# Reworking a three-helix face against a spore coat protein U domain

The target was a spore coat protein U domain-containing protein from Photorhabdus, and the binder was a 64-residue minibinder.

Target sequence: MKGLRIWLMLPVLLLSGFNASAAYEECSLSDISIKSFKVNVVKYKWGDIDLKGAGTLLNKCNTPVGVQLKLSAYDSAGNAVLVDDFWPASINNIPPGEYDFSILSGTDGNEDMKTFKLIPISVKKWGS

Starting binder sequence: SELRRFLIEMKEKYPEFRDVIELYLRIGDTPEGEEKLDAAFSQRNPELLRAFRRLRRREAARAQ

The two are predicted to dock like this:
Amino acid sequence: MKGLRIWLMLPVLLLSGFNASAAYEECSLSDISIKSFKVNVVKYKWGDIDLKGAGTLLNKCNTPVGVQLKLSAYDSAGNAVLVDDFWPASINNIPPGEYDFSILSGTDGNEDMKTFKLIPISVKKWGS
Amino acid sequence: SELRRFLIEMKEKYPEFRDVIELYLRIGDTPEGEEKLDAAFSQRNPELLRAFRRLRRREAARAQ
């Protein structure tokens, strides 16, 4: 009875019945993940302190999207001492899949920074 | 304003940002324009991004 497997496709069609043409907002923050990152505190001899690093994110969306990340720095007691945001691909949409990026902070670092957290905070499609 | 004069100068100094800076100067201080300019500088010129953010904060404080 090879016809009995046709019913398995109806639930998939019903799930797809979210009307994909009207649901272009299917890409959300939960579809972006940080696979890895490392941040270093770089102290220059003139006293300035930069945050420099690199990371890899995964775009699980089925469309290219711009991604904004938040970098947080914490002292040895666990207090937040910095919150900074940046766009790892500038005004470019990141294709589905893995994307390697540099971390160049838009704000100064300091010596109290011991640990770091990096999370997605915005997903948007950049226009042409 | 100090921010607008800065951006006019940076438009000439950094040809790679000319078009996005000109767009911002034309459409004015809107949240969308500020976000796009901030994102354009992000990862490409951190010093320019820091200067832009400082001048935005200064103008916001003066408007208070």
């Amino acid at each position: 009875m090879k016809g009995l497997r046709i019913w398995l496709m109806l639930p998939v069609l019903l799930l797809s019945g979210f009307n994909a043409s009207a649901a272009y907002e299917e890409c959300s923050l939960s579809d972006i993940s940080i696979k890895s990152f490392k941040v270093n505190v770089v102290k220059y001899k003139w006293g300035d302190i930069d945050l420099k690093g690199a990371g890899t994110l995964l775009n699980k969306c089925n469309t290219p999207v711009g991604v904004q990340l938040k970098l947080s720095a914490y002292d040895s007691a666990g207090n937040a001492v910095l919150v900074d945001d940046f766009w790892p691909a500038s005004i470019n949409n990141i294709p589905p899949g893995e994307y390697d990026f540099s971390i160049l902070s838009g704000t100064d670092g300091n010596e109290d920074m011991k640990t770091f957290k990096l999370i997605p905070i915005s997903v948007k499609k950049w226009g042409s | 304003s100090e921010l607008r004069r800065f951006l006019i100068e940076m438009k000439e100094k950094y040809p790679e940002f000319r078009d996005v800076i000109e767009l911002y100067l034309r459409i004015g201080d809107t949240p969308e324009g500020e976000e796009k300019l901030d994102a354009a500088f992000s990862q490409r010129n951190p010093e320019l991004l820091r200067a832009f953010r400082r001048l935005r904060r200064r103008e916001a404080a003066r408007a208070q």

Every structure and every binding outcome here was computed, not measured, and any of them could be wrong.

The target's site mixed three kinds of surface. W87, P88, I91 and W126 offered apolar and aromatic bulk. D84 and D85 formed an acidic patch, with K124 as a separate positive charge. The loop from L104 to T107 was mostly small or polar, and D108 followed it.

In the starting model, the binder met this site with its third helix, the loop after it, and its fourth helix. On helix 3, the binder's E35 paired with the target's K124, K36 lay against W126, and A39 sat against W87 and W126. In the loop, S42 hydrogen-bonded to the backbone of W87. On helix 4, R50 and R53 reached acidic target residues. Each mutant below was compared with the incumbent, the best design so far.

## K36->Y with F41->L

K36->Y with F41->L was a predicted gain for binding. On helix 3, K36 had rested on the target's W126; Y36 touched both W126 and I91. F41, near the helix's end, had no lasting target contact, and L41 made only a faint one with S90. An aromatic ring probably suited this apolar patch better than a charged chain, though the two edits were not separated. This mutant became the incumbent.

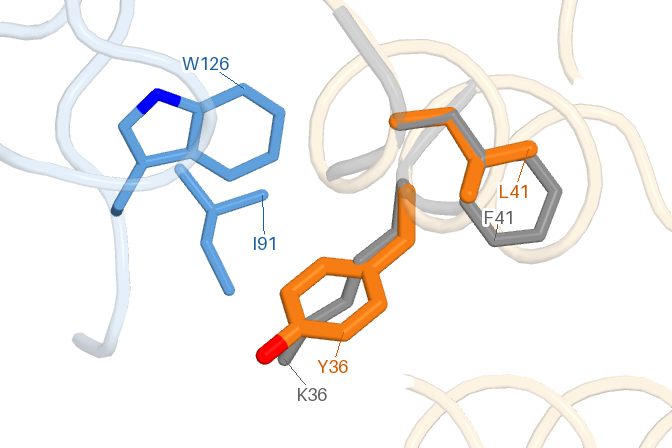
Close-up of K36->Y and F41->L near the target's I91 and W126, with old side chains gray, new ones orange and target residues blue. Dashes in these pictures mark polar contacts in a single prediction; the discussion ignores those that don't recur across predictions.

## Y36->M with S42->Y

Note on Y36->M with S42->Y: predicted binding went down, by a wide margin. The incumbent's Y36 lay on the target's I91 and W126, while S42, in the loop after helix 3, touched W87 and hydrogen-bonded to its backbone. The model settled on no reliable placement for the mutant, so its new contacts could not be read. Tyrosine's bulk may have crowded the place of a small serine, but the pair was tested only together. The incumbent stayed.

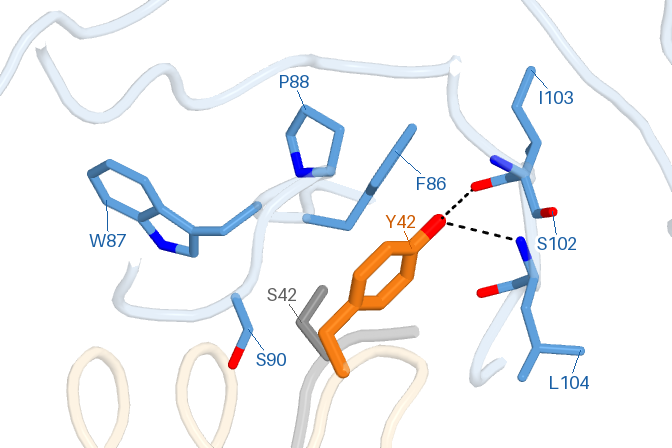
Close-up of S42->Y with the target's F86, W87, P88, S90, S102, I103 and L104.

## E35->D

Judged against the incumbent, E35->D was predicted to confer diminished binding to the target. E35, on helix 3, had packed against the target's W87 and formed a salt bridge with K124. D35 kept the negative charge but held no lasting contact. Its side chain is shorter, which probably left it unable to reach K124 in this setting. The incumbent stayed.

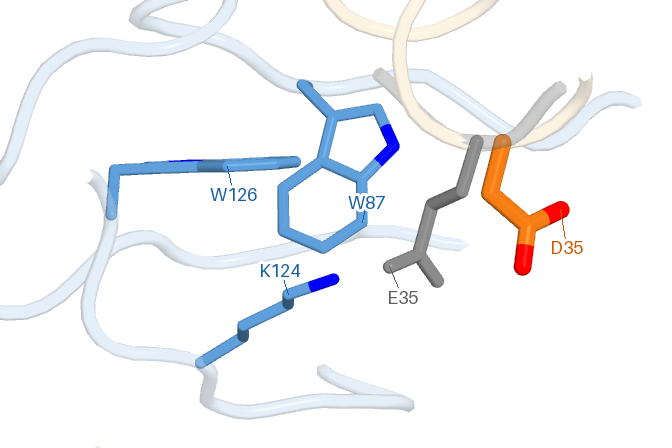
Close-up of E35->D with the target's W87, K124 and W126.

## Y36->V with A39->L

Against the incumbent, Y36->V with A39->L likely lost on binding, and heavily. Y36 had covered the target's I91 and W126. A39, one helical turn along, had sat against W87 and W126 while its own backbone hydrogen-bonded to S90. No trustworthy pose emerged for the mutant. Leucine may have been too large for alanine's close-fitting spot, but the loss of the tyrosine ring could equally have mattered. The incumbent stayed.

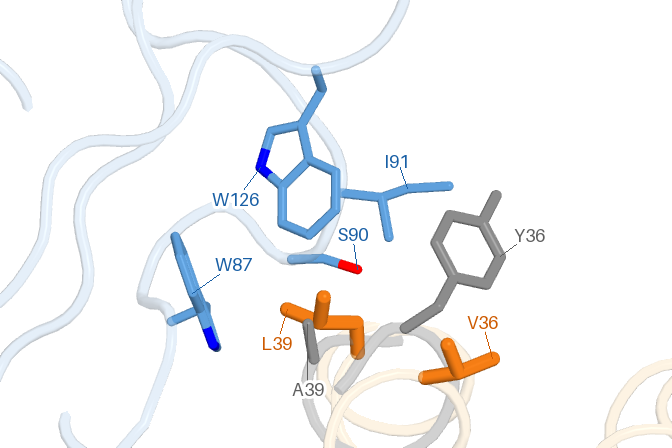
Close-up of Y36->V and A39->L with the target's W87, S90, I91 and W126.

## L41->E with S42->P and R50->K

L41->E with S42->P and R50->K was a predicted loss for binding, and a large one. L41 had contributed little, just a light touch on the target's S90. S42 had hydrogen-bonded to the backbone of W87, and R50, on helix 4, had bridged to D108 and bonded to the backbone of S105. The mutant's placement was too uncertain to interpret. Proline has no hydroxyl to replace serine's side-chain bond, a plausible part of the loss, but nothing here separated the three edits. The incumbent stayed.

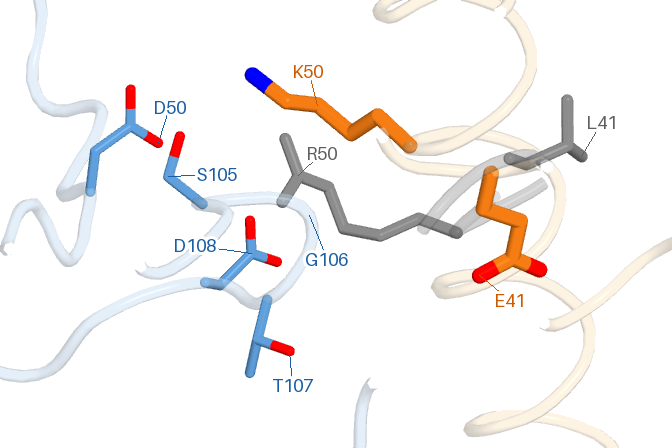
Close-up of L41->E and R50->K with the target's D50, S105, G106, T107 and D108.

## Y36->E

Note on Y36->E: predicted binding went down. This edit stood alone, so the loss belonged to position 36. Y36 had packed firmly on the target's I91 and W126; E36 stayed near both but made only glancing contact. A charged, non-aromatic side chain was probably a poor partner for an isoleucine and a tryptophan. The incumbent stayed.

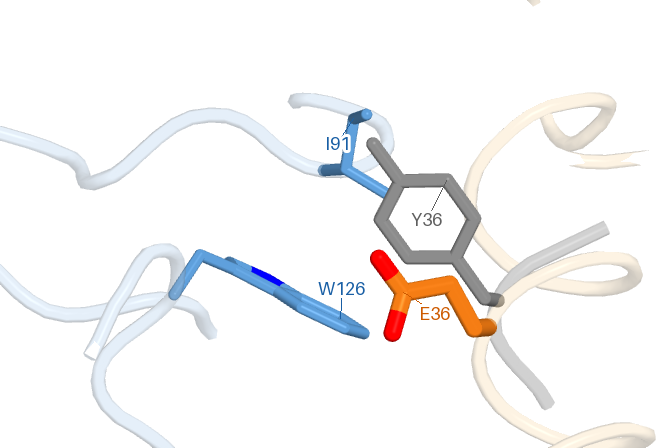
Close-up of Y36->E with the target's I91 and W126.

## S42->W with R53->Y

Judged against the incumbent, S42->W with R53->Y was predicted to confer strongly diminished binding to the target. S42 had held the backbone of W87, and R53, on helix 4, had formed salt bridges with the target's D84 and D85. The model could not place the mutant convincingly. Tyrosine carries no positive charge to answer the two aspartates, which may have contributed, as may tryptophan's size in the loop. The incumbent stayed.

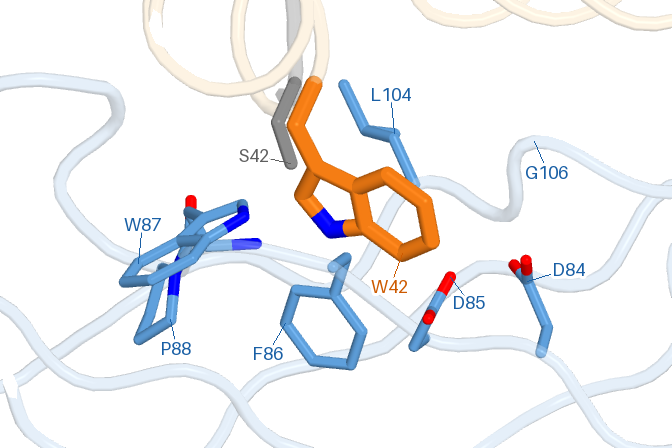
Close-up of S42->W, laid onto the earlier design's pose, with the target's D84, D85, F86, W87, P88, L104 and G106.

## R50->N

Against the incumbent, R50->N likely tied on binding. R50 had touched the target's G106 and T107, bonded to the backbone of S105 and bridged to D108. N50 gave up the salt bridge but packed on G106 and hydrogen-bonded to its backbone. Elsewhere, the binder's Q43 gained a bond to the backbone of S102. These new polar contacts may have offset the lost charge pairing. The incumbent, with R50, stayed.

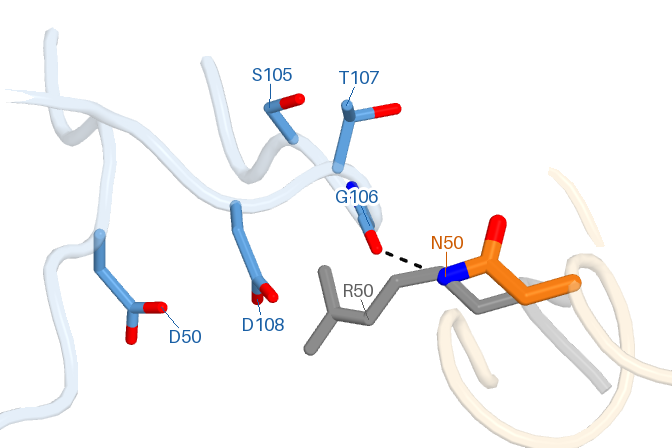
Close-up of R50->N with the target's D50, S105, G106, T107 and D108.

## R50->A

R50->A was predicted to be binding-neutral. Alanine removed all of R50's contacts with the target's loop and D108, and A50 formed no lasting ones of its own. The tie suggested that the arginine's many modelled contacts added little net benefit in this setting. The incumbent stayed.

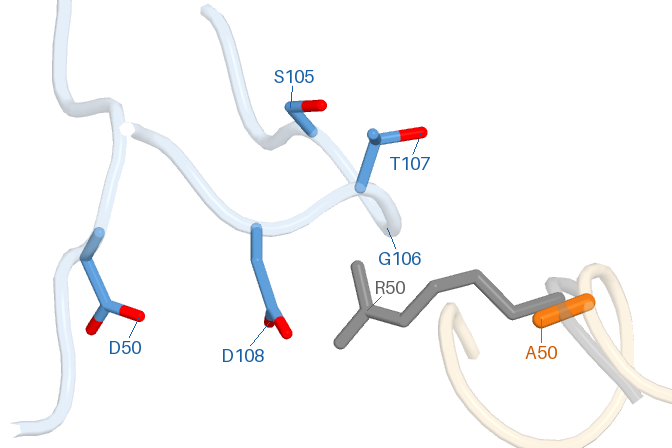
Close-up of R50->A with the target's D50, S105, G106, T107 and D108.

## E35->D with R44->H and R53->K

Note on E35->D with R44->H and R53->K: predicted binding went up. Here D35 did pair with the target's K124 and packed on W87, unlike when the same edit was made alone. H44, in the loop, touched S90 more lightly than R44 had. K53 kept the salt bridges to D84 and D85 and the bond to D85's backbone, as its positive charge would allow. Around them, A39 gained contact with I91, while A40 lost its contacts with S90 and I91. Which edit helped was not resolved. This mutant became the incumbent.

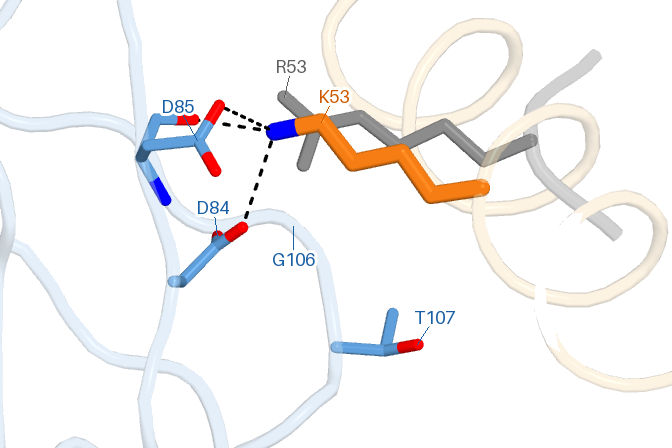
Close-up of R53->K with the target's D84, D85, G106 and T107.

## A39->Q with R50->N

Judged against the incumbent, A39->Q with R50->N was predicted to confer strongly diminished binding to the target. A39 had nestled against the target's W87, I91 and W126, its backbone bonded to S90. R50 had bridged to D108 and touched T107. No dependable pose was found for the mutant. Glutamine is larger and more polar than alanine, probably a poor match for that apolar pocket. The incumbent stayed.

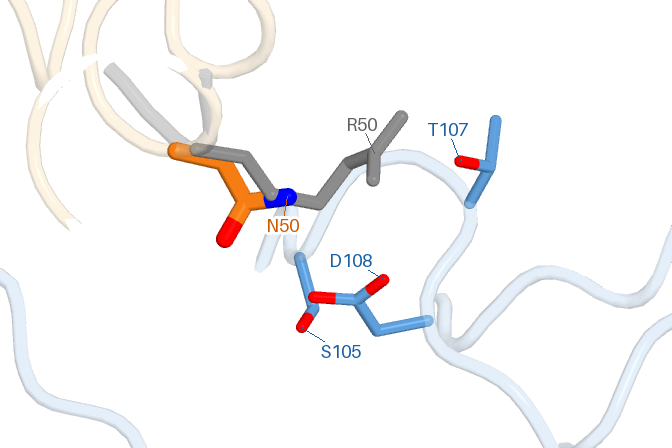
Close-up of R50->N, laid onto the earlier design's pose, with the target's S105, T107 and D108.

## P46->V

Against the incumbent, P46->V likely lost on binding, by a wide margin. P46, at the start of helix 4, had packed on the target's L104. With valine, the modelled pose became unreliable. Since valine is also apolar, lost greasy contact was an unconvincing explanation; proline's rigidity may have helped set up the helix. The incumbent stayed.

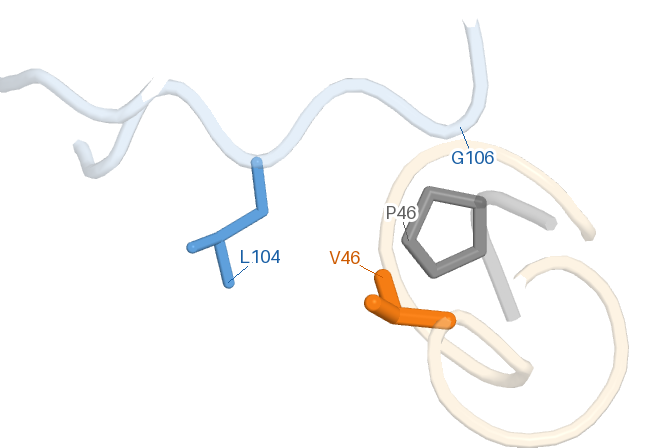
Close-up of P46->V with the target's L104 and G106.

## R50->N in the D35, H44, K53 background

R50->N was a predicted gain for binding. R50 had touched the target's T107 and D108 and bridged to D108. N50 instead packed on G106 and hydrogen-bonded to T107. A compact polar side chain probably suited this small, polar stretch of loop. Because the same edit had accompanied A39->Q on this same background, the earlier large loss pointed to A39->Q. This mutant became the incumbent.

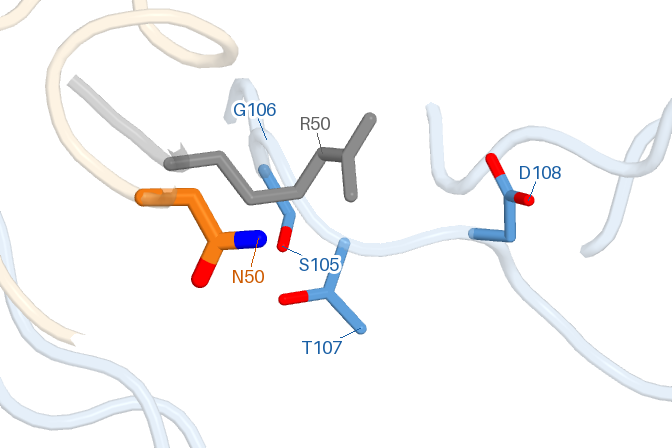
Close-up of R50->N with the target's S105, G106, T107 and D108.

## P46->V in the N50 background

Note on P46->V: predicted binding went down, again steeply. P46 now made only light contact with the target's L104, S105 and G106, and the valine mutant had no pose worth trusting. So slight a contact could not explain so large a drop, which again fitted a structural role for proline. The incumbent stayed.

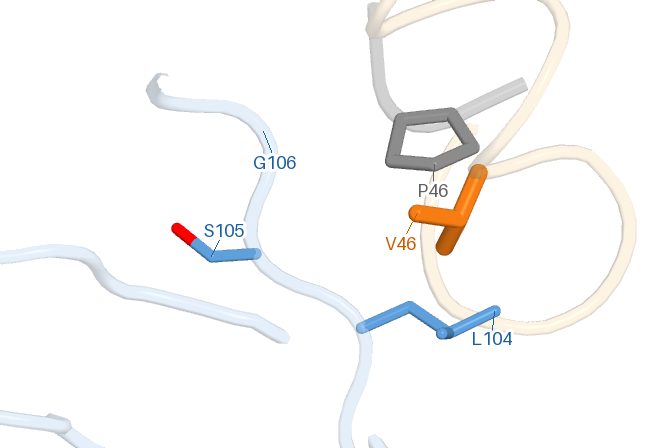
Close-up of P46->V with the target's L104, S105 and G106.

## E34->D with P46->V and R58->E

Judged against the incumbent, E34->D with P46->V and R58->E was predicted to confer strongly diminished binding to the target. Neither E34, on helix 3, nor R58, on helix 4, had a lasting target contact, and the mutant's pose was unreliable. P46->V alone had already produced a large loss on this background, so it sufficed as an explanation; the effects of the other two remained unknown. The incumbent stayed.

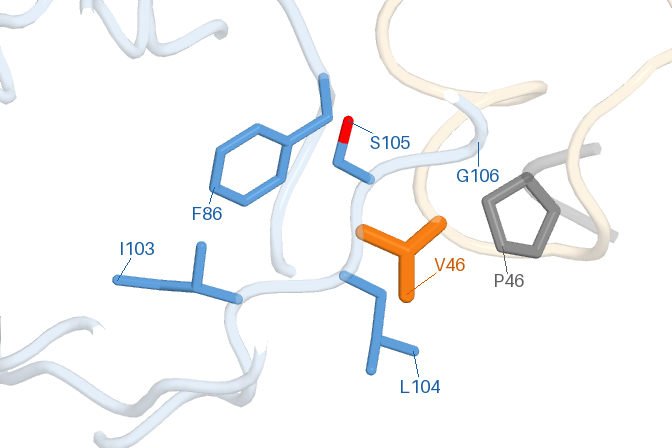
Close-up of P46->V, laid onto the earlier design's pose, with the target's F86, I103, L104, S105 and G106.

## K53->R

Against the incumbent, K53->R likely lost on binding, and heavily. K53 had bridged to the target's D84 and D85 and bonded to D85's backbone. Arginine carries the same charge and had made those same contacts in earlier designs, yet here the model found no firm pose. The contacts did not explain the result. The incumbent stayed.

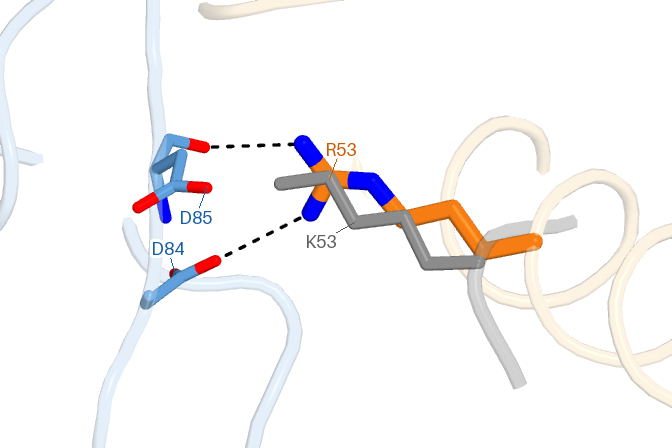
Close-up of K53->R with the target's D84 and D85.

## D35->E with Y36->R and P46->Q

D35->E with Y36->R and P46->Q was a predicted loss for binding, and a large one. D35 had paired with the target's K124, Y36 had covered I91 and W126, and P46 had lightly touched the L104 to G106 loop. The mutant's pose could not be trusted. Replacing an aromatic ring with a charged chain beside I91 and W126 was a likely cost, but the three edits were not separated. The incumbent stayed.

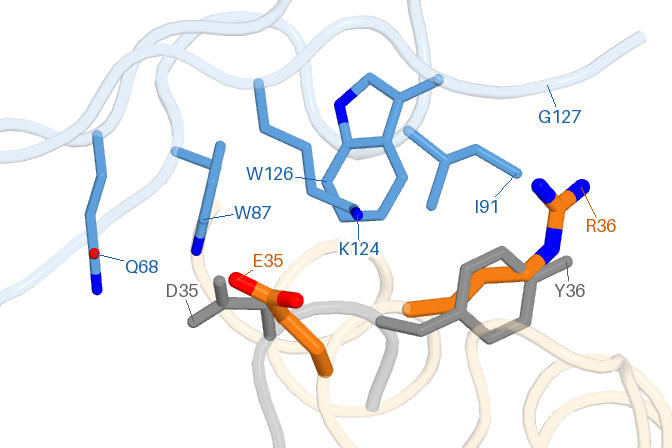
Close-up of D35->E and Y36->R with the target's Q68, W87, I91, K124, W126 and G127.

## The best design

The best design was the incumbent carrying D35, Y36, L41, H44, N50 and K53. Its predicted binding was far better than the starting design's, and its modelled interface was confident.

Best binder sequence: SELRRFLIEMKEKYPEFRDVIELYLRIGDTPEGEDYLDAALSQHNPELLNAFKRLRRREAARAQ

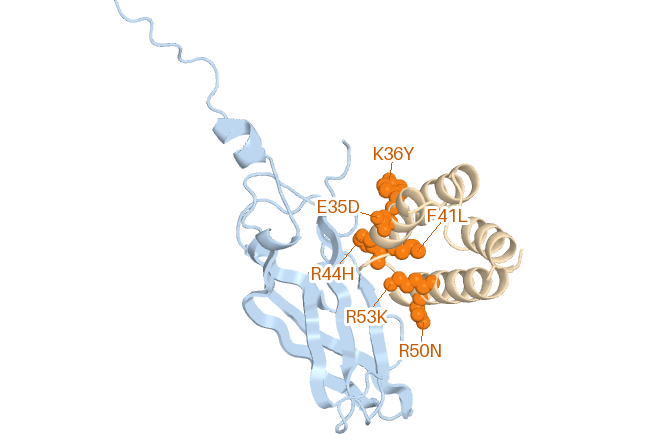
The whole final complex, target pale blue and binder pale orange, with the side chains that differ from the start as orange spheres.

## What this target wants from a binder

The predictions favored an aromatic side chain at binder position 36, against the target's I91 and W126. Glutamate lost there on its own, and methionine, valine and arginine appeared only in losing combinations. Position 39 favored small alanine: glutamine was costly, and leucine was suspect though never tested alone.

Position 35 favored an acid facing K124, but the better length depended on its surroundings. Position 53 favored a positive charge facing D84 and D85; lysine was preferred in the later background, for reasons the contacts did not show. At position 50, asparagine went from neutral to helpful as the background changed, so a salt bridge to D108 appeared dispensable.

The predictions also favored leaving P46 alone, and probably S42, whose replacements all failed in combinations. The broader lesson was to match aromatic to apolar, charge to opposite charge, and small to tight, then to retest an edit when its background changes.